# A minibinder for a Propionibacteriaceae PadR domain

A loop tryptophan, with its broad indole ring and hydrogen-bonding NH, is the most distinctive residue of this site. The target is a transcription regulator PadR N-terminal domain-containing protein from Propionibacteriaceae, and the binder is a 77-residue minibinder. All structures here are computed, and every gain, loss or tie is an estimate rather than a measurement.

Target sequence: MRKHVNLVVGYLHKVSFGSLYPALRRLLERGFICDCGTERPLLVGSRSRRIYHLTPSGEEYLAQQLATTDPSAWTDDFGVQFSLLGLTDTHNRLRILHGRREVTVSRLAMIDSWSLSGLDHYSQELVRHSRDVVAGELAWLDSVIAAEQSGIQQGE

Starting binder: MTDEERRRRDHQLAIITRAAAVVMPPEDNARFVLRLRRRLERAGEERTDELLEAFNQGLVRYYLAGPDSFPFDDDDR

Co-folded model of the target and the binder:
């Protein structure tokens, strides 16, 4: 639980503010997280840790941030965004997924445009591996988008 | 230089510039593009292909290893 809250706080920090500790203070002041006190250590010598929970207003704020995020920029946080997609509606999930797909296609096209002949063998292998990873993500996104679209046809 | 060579070089430049926008955050992208333009202005026509290839390789290395792998040195004095 503490690690999941830190991951969510990290994402809220990226979309809202600068360094971590001022961001935590601002989230507390706005009521998006609550300070649930200090968990007593179970073992002698263990360090006590602060426990924060995401409030209902924090969940609502996060859903709004997901609704307004620009999916056209490449981000290393997509795994976190994907894990939070349950907080928004199907229309916005598709917007985010399609945006990531378009960025992934652009990245694949970029890799395919490179001439590698001036690079050493291991750099060429690393580019080839990176291409395969990007292509794998594209295939995965296609499958997730198709599943989301099937849910629309069945629900709303 | 022939019209065909000019078109090929313009096409290569467009590819490098577009790829930099995909790979780099805005500050690094701006520095990369500015440096490329300044080096092309100084190099003259006979060295343009060599310079475009060097920047293409630099972009690939930036993608693989991050910003420290491309020299953003200041030699436009």
């Amino acid at each position: 639980m503490r690690k999941h809250v830190n991951l969510v706080v990290g994402y809220l920090h990226k979309v809202s503010f600068g360094s971590l500790y001022p961001a935590l203070r601002r989230l507390l002041e706005r009521g998006f997280i609550c300070d649930c006190g200090t968990e007593r250590p179970l073992l002698v010598g263990s360090r006590s840790r602060r426990i924060y929970h995401l409030t209902p207003s924090g969940e609502e704020y996060l859903a709004q941030q997901l609704a307004t995020t620009d999916p056209s920029a490449w981000t290393d946080d997509f795994g976190v965004q994907f894990s939070l997609l349950g907080l928004t509606d199907t229309h916005n999930r598709l917007r985010i997924l399609h945006g990531r797909r378009e960025v992934t296609v652009s990245r694949l096209a970029m890799i395919d445009s490179w001439s590698l002949s001036g690079l050493d063998h291991y750099s060429q292998e690393l580019v080839r591996h990176s291409r395969d990873v990007v292509a794998g993500e594209l295939a995965w996104l296609d499958s997730v988008i198709a599943a989301e679209q099937s849910g629309i046809q069945q629900g709303e | 230089m022939t019209d065909e060579e000019r078109r090929r070089r313009d096409h290569q430049l467009a590819i490098i510039t577009r790829a930099a926008a995909v790979v780099m955050p805005p500050e690094d992208n701006a520095r990369f593009v500015l440096r490329l333009r300044r080096r092309l202005e100084r190099a003259g026509e006979e060295r343009t292909d060599e310079l475009l290839e060097a920047f293409n390789q630099g972009l690939v290395r930036y993608y693989l290893a991050g910003p420290d792998s491309f020299p953003f040195d200041d030699d436009d004095r």

Each step makes replacements in the incumbent, the best design so far, and is compared with it. Replaced positions always belong to the binder. The first incumbent is the starting binder, which has no reliable modelled placement on the target.

## Binder helices 1 and 3

Step 1 changes Y to W at position 63 and L to A at position 64, and comes out behind in the prediction. Helix 3 gains a larger ring and loses bulk next door, but neither version docks convincingly, so contacts cannot explain the result.

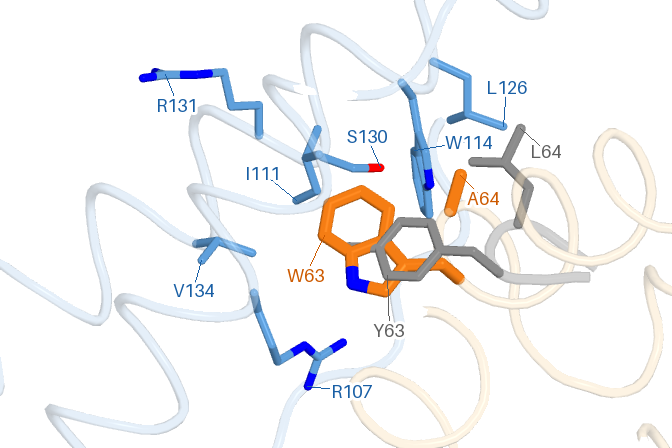
Y to W at 63 and L to A at 64 near target W114, L126 and S130, with old side chains gray, new ones orange and target residues blue, as in all close-ups. The close-ups each come from a single predicted structure, whose polar contacts are dashed; the discussion ignores those that don't recur across predictions.

Step 2, N to Y at position 56 with Y to F at position 63, is predicted to be deleterious. Both replacements make helix 3 less polar, and the binder's placement stays uncertain.

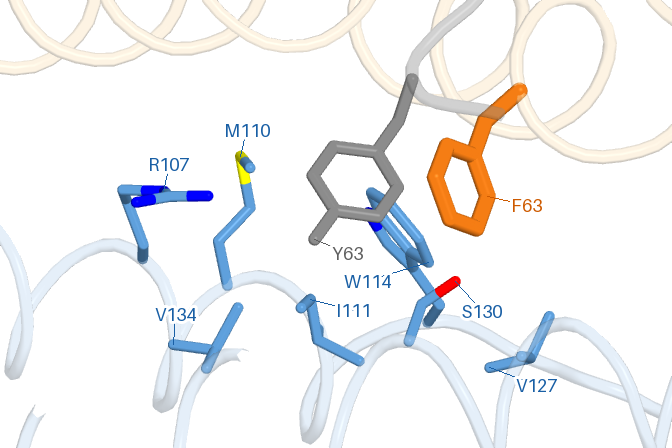
Y to F at 63, with target M110, W114, V127 and S130.

Step 3 combines V to L at position 22, N to Y at position 56 and R to Y at position 61. The predicted effect is negative. A longer aliphatic chain on helix 1 and new rings on helix 3 yield no dependable interface.

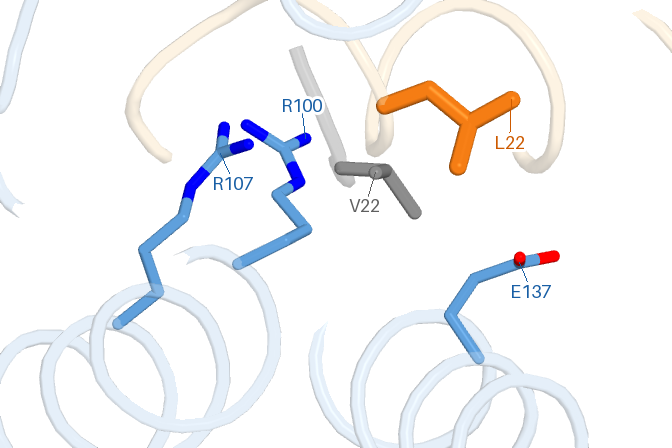
V to L at 22 near target R100, R107 and E137, with the old binder overlaid on the new pose.

With I to S at position 15, A to M at position 19 and Y to T at position 63, step 4 gives a poorer predicted binder. Helix 1 trades hydrophobic bulk between positions and helix 3 loses a ring, with no trustworthy contacts to interpret.

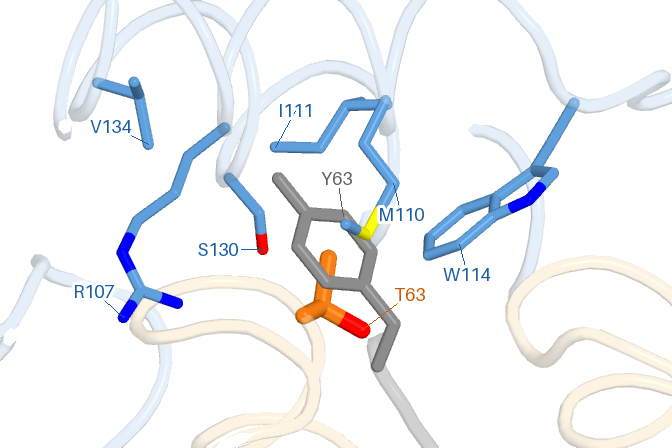
Y to T at 63, with target R107, M110, W114 and S130.

Step 5 makes V to L at position 22, V to A at position 60 and Y to L at position 63, and the modelled interaction gets weaker. This all-aliphatic set also leaves the docking unresolved.

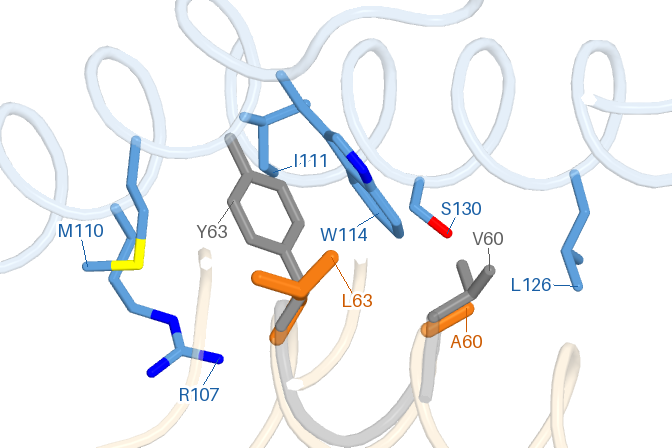
Y to L at 63 and V to A at 60 near target M110, W114 and L126, with the old binder overlaid on the new pose.

Step 6, L to K at position 59 and L to F at position 64, comes out behind in the prediction. Adding a charge and a ring to helix 3 settles no binding mode, and the starting binder remains the incumbent.

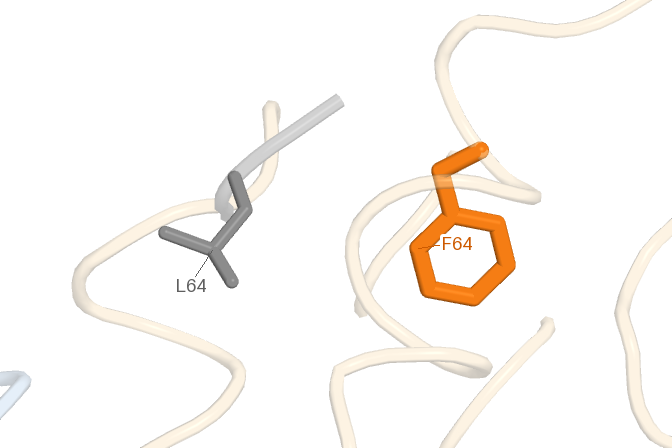
L to F at 64, with the old binder overlaid on the new pose and no target residue near enough to draw.

## Positions 22 and 60 and their neighbours

Step 7 changes V to Y at position 22 and V to M at position 60. The pair is predicted to be beneficial and is carried forward. A defined interface appears: binder Y22 lies against target V103, S106 and R107, while binder M60 rests on target W114 and L119. Both side chains probably reach surface that valine cannot, though their contributions are not separable.

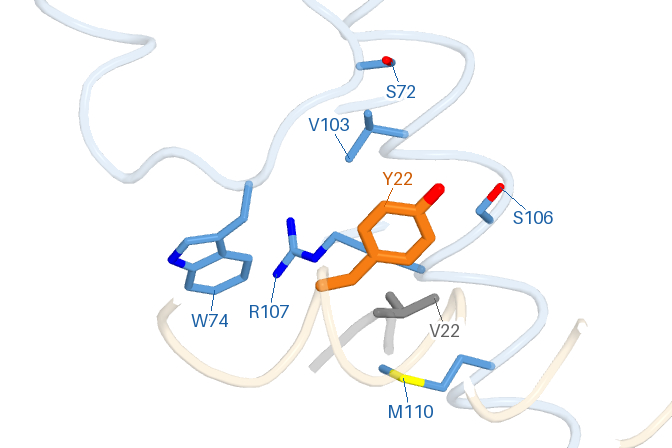
V to Y at 22, with target W74, V103, S106, R107 and M110.

Step 8 makes N to Q at position 56, M to W at position 60 and Y to L at position 63, and the modelled interaction gets much weaker. In the incumbent, N56 hydrogen-bonds to target S113, M60 covers W114 and L119, and Y63 meets W114 and hydrogen-bonds to S130. The variant has no reliable placement. A longer amide, a rigid indole or the missing phenol ring could each spoil the fit around W114.

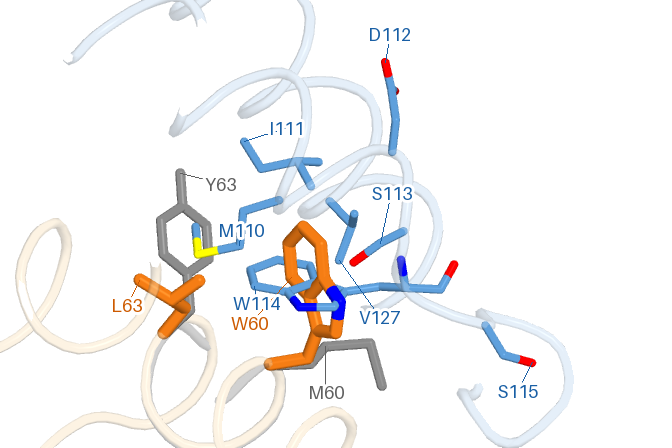
M to W at 60 and Y to L at 63 near target S113, W114 and V127, with the variant overlaid on the earlier pose.

## Position 64 and the margin near W74

For step 9, M to Q at position 24 and L to M at position 64, the predicted effect is negative. Binder M24, in a loop, only grazes target W74, whereas L64 sits against target L119, L126 and V127. The docking becomes uncertain. The longer methionine may suit that hydrophobic patch poorly, but the glutamine could also be responsible.

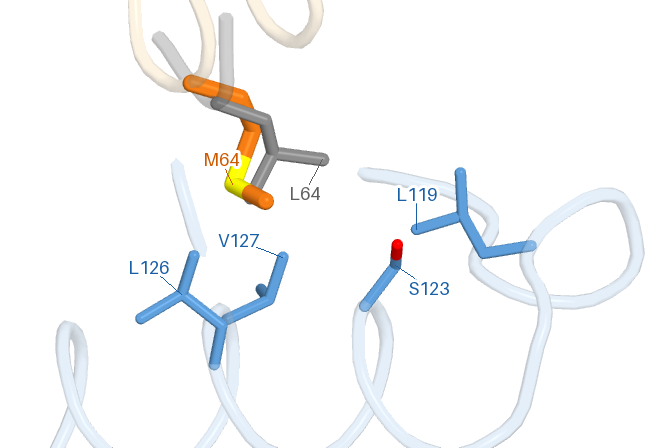
L to M at 64, with target L119, S123, L126 and V127.

Step 10 pairs A to S at position 21 with L to F at position 64 and gives a poorer predicted binder. Binder A21, on helix 1, has only a slight contact with target W74. The variant loses its defined placement, perhaps because phenylalanine crowds the patch that L64 occupies, though the serine is not tested alone.

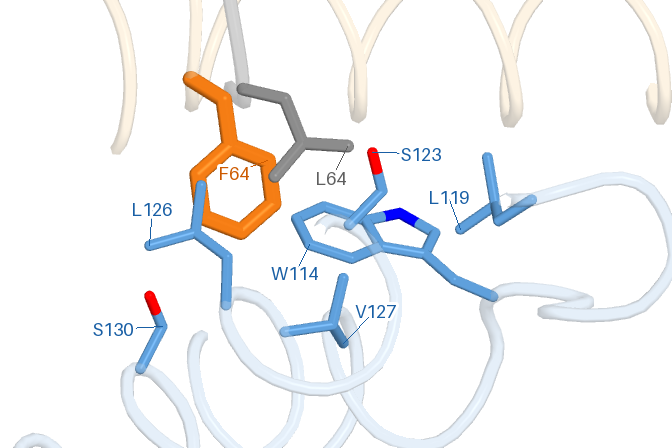
L to F at 64, with target W114, L119, L126 and V127.

Step 11, L to V at position 64 alone, comes out ahead in the prediction and becomes the incumbent. Valine just brushes target L119, S123, L126 and V127, where leucine packs more closely, so added contact does not explain the gain. A shorter side chain may let helix 3 seat more comfortably.

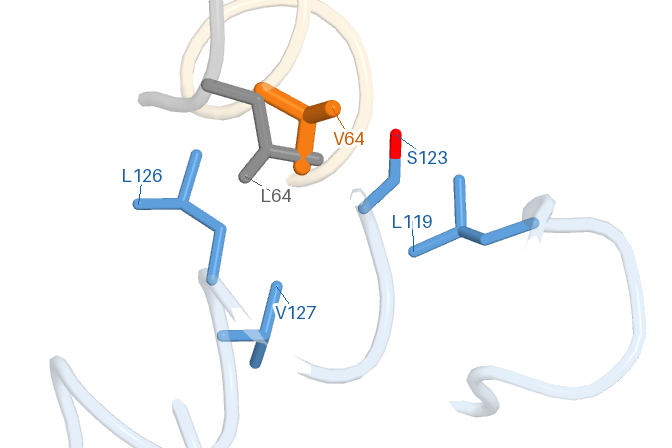
L to V at 64, with target L119, S123, L126 and V127.

## Around target M110 and W114

Step 12 changes A to V at position 19 and Y to F at position 22, and is predicted to be strongly deleterious. In the incumbent, A19 contacts target M110, and Y22 spans target W74, V103, S106, R107 and M110. The variant no longer docks dependably. Either the branched valine or the loss of the tyrosine hydroxyl could be the cause.

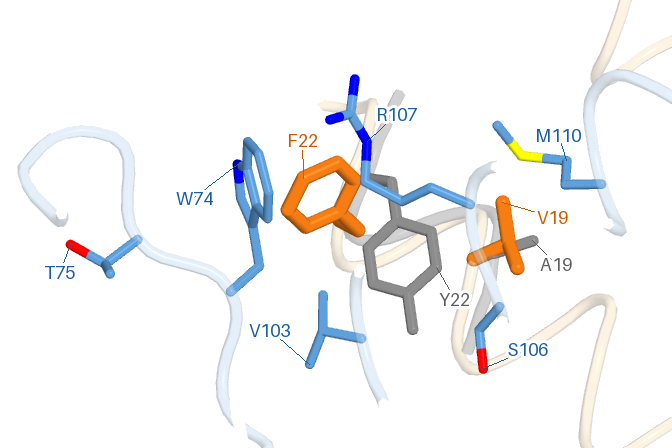
Y to F at 22 and A to V at 19 near target W74, S106 and M110, with the variant overlaid on the earlier pose.

In step 13, L to V at position 59, the modelled interaction gets weaker. Both side chains only skim target W114, so the contacts offer no explanation. Valine's lower helix propensity may matter at this point in helix 3.

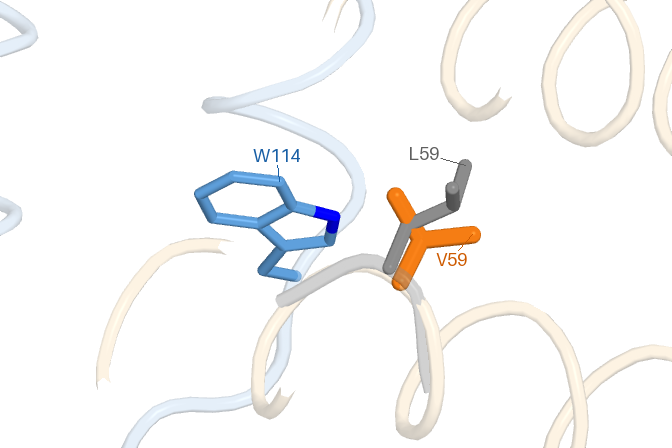
L to V at 59, with target W114.

Step 14, Y to F at position 22 with N to H at position 56, comes out far behind in the prediction. The incumbent's N56 hydrogen-bonds to target S113 and W114, a geometry that histidine may not reproduce, and the variant's placement is unreliable. Both variants with F22 fare badly, which hints that the hydroxyl matters, but each carries another replacement.

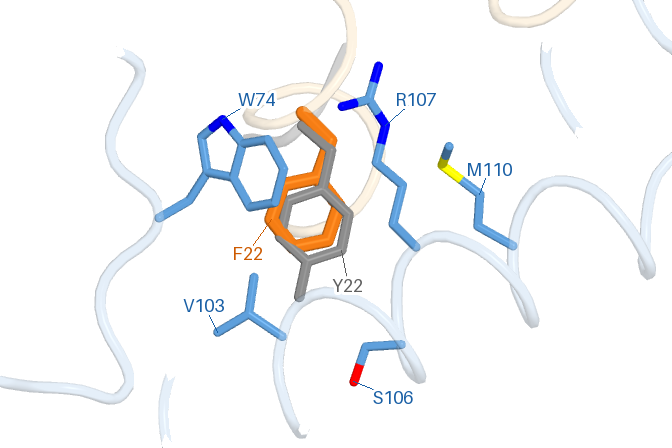
Y to F at 22, with target W74, V103, S106, R107 and M110.

## Position 63 between W114 and S130

Step 15 makes A to Q at position 21 and Y to F at position 63. The result is a better predicted binder, and both replacements are kept. Q21 lies against target W74, which alanine hardly reaches. F63 gives up the hydrogen bond to target S130 but still contacts W114 and S130 and adds V127, while binder Y22 gains a hydrogen bond to target S106. F63 also appears in step 2, where the outcome is the opposite, so its value may depend on the accompanying residues.

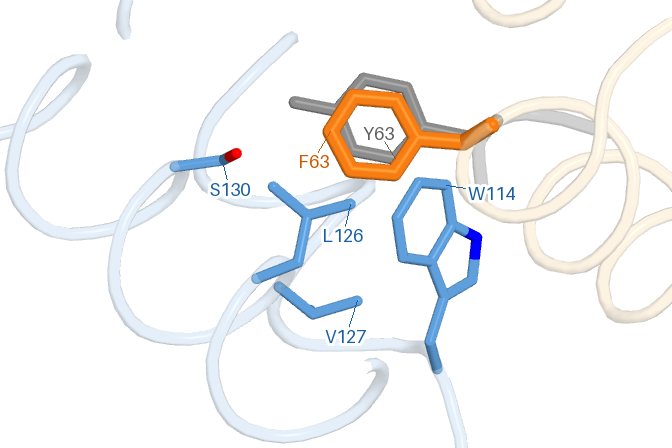
Y to F at 63, with target W114, L126, V127 and S130.

For step 16, F to A at position 63, the predicted effect is strongly negative. The ring's contacts with target W114, V127 and S130 go, and so does the defined docking. Because this replacement stands alone, it is good evidence that the interface needs bulk here.

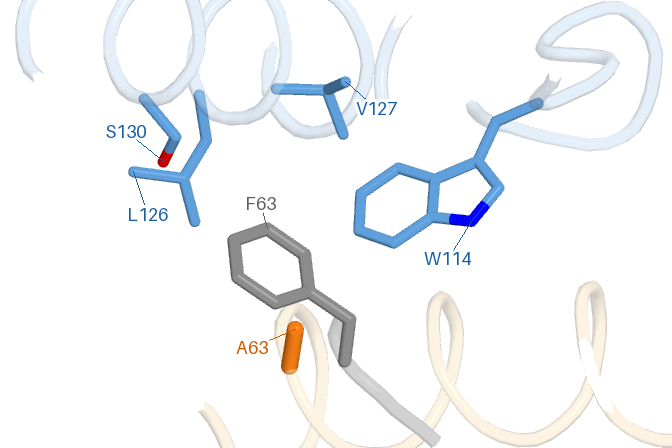
F to A at 63, with target W114, L126, V127 and S130.

## Helix 1 beside S106 and M110

Step 17 combines A to N at position 19, N to S at position 29 and S to G at position 69. It is predicted to be beneficial and becomes the incumbent. N19 contacts target M110 as alanine does, while position 29 on helix 2 and position 69 in a loop have no lasting target contact before or after. Binder Y22 even loses its hydrogen bond to target S106, so the contacts leave the gain unexplained.

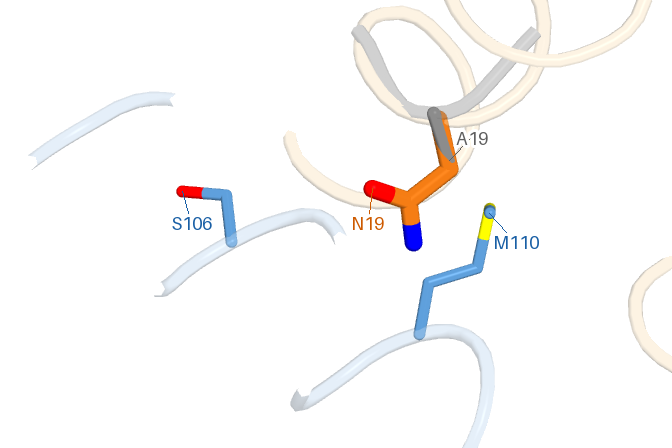
A to N at 19, with target S106 and M110.

Step 18 changes Y to K at position 22 and Q to N at position 57, and comes out behind in the prediction. K22 hydrogen-bonds to target S106, makes a backbone hydrogen bond with R107 and touches M110, but loses the ring's contacts with W74 and V103. N57 contacts target G118 and L119 in place of Q57's hydrogen bond to the S115 backbone. Elsewhere, binder F63 and V64 pick up target I111 and V127, while N56 loses its bond to S113 and its backbone bond with W114, and M60 leaves S115. The new contacts apparently do not make up for those lost.

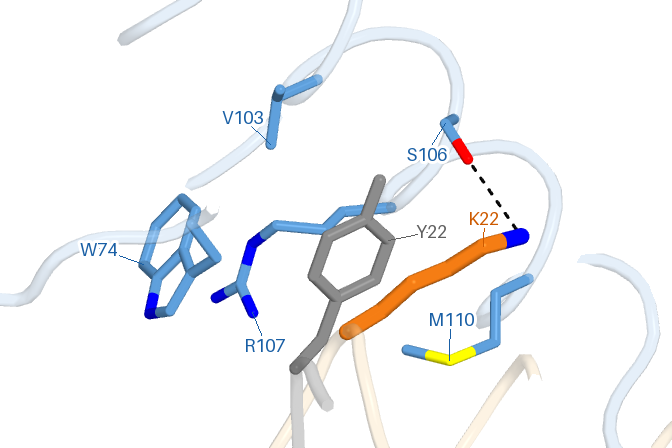
Y to K at 22, with target W74, V103, S106, R107 and M110.

## The complex as a whole

The best design overall is the one from step 17, which also carries the replacements from steps 7, 11 and 15. It is a far better predicted binder than the start, and its interface is modelled with confidence.

Final binder: MTDEERRRRDHQLAIITRNAQYVMPPEDSARFVLRLRRRLERAGEERTDELLEAFNQGLMRYFVAGPDGFPFDDDDR

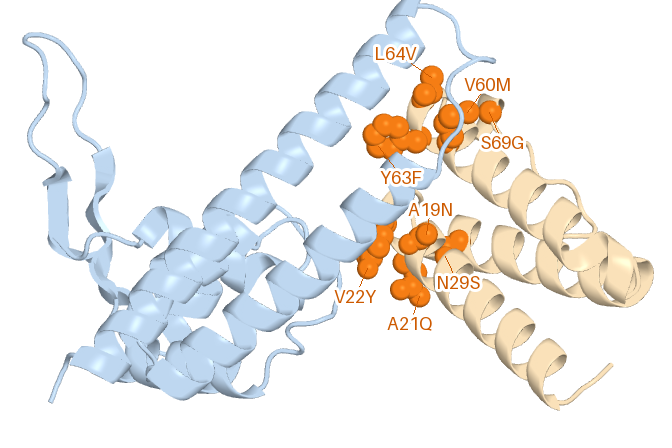
The whole final complex, with the target pale blue, the binder pale orange and side chains that differ from the start as orange spheres.

## What this target wants

On helix 1, the predictions favor tyrosine at position 22, spread across target W74, V103, S106, R107 and M110, with binder N19 and V23 also against M110. Its hydrogen bond to S106 appears dispensable.

On helix 3, they favor surrounding the target's W114 loop. Binder N56 offers an amide to S113 and W114, and Q57 another to the S115 backbone. A flexible methionine at position 60 covers W114, S115, L116 and L119. Position 63 needs bulk, best supplied here by phenylalanine against W114, V127 and S130, while position 64 prefers a compact valine beside L119 and S123.

The clearest things to avoid are alanine at position 63 and valine at position 59, each predicted to be deleterious on its own. Replacing Y22, N56, Q57 or M60, or putting methionine or phenylalanine at position 64, also looks unfavorable, though that evidence comes only from combined replacements.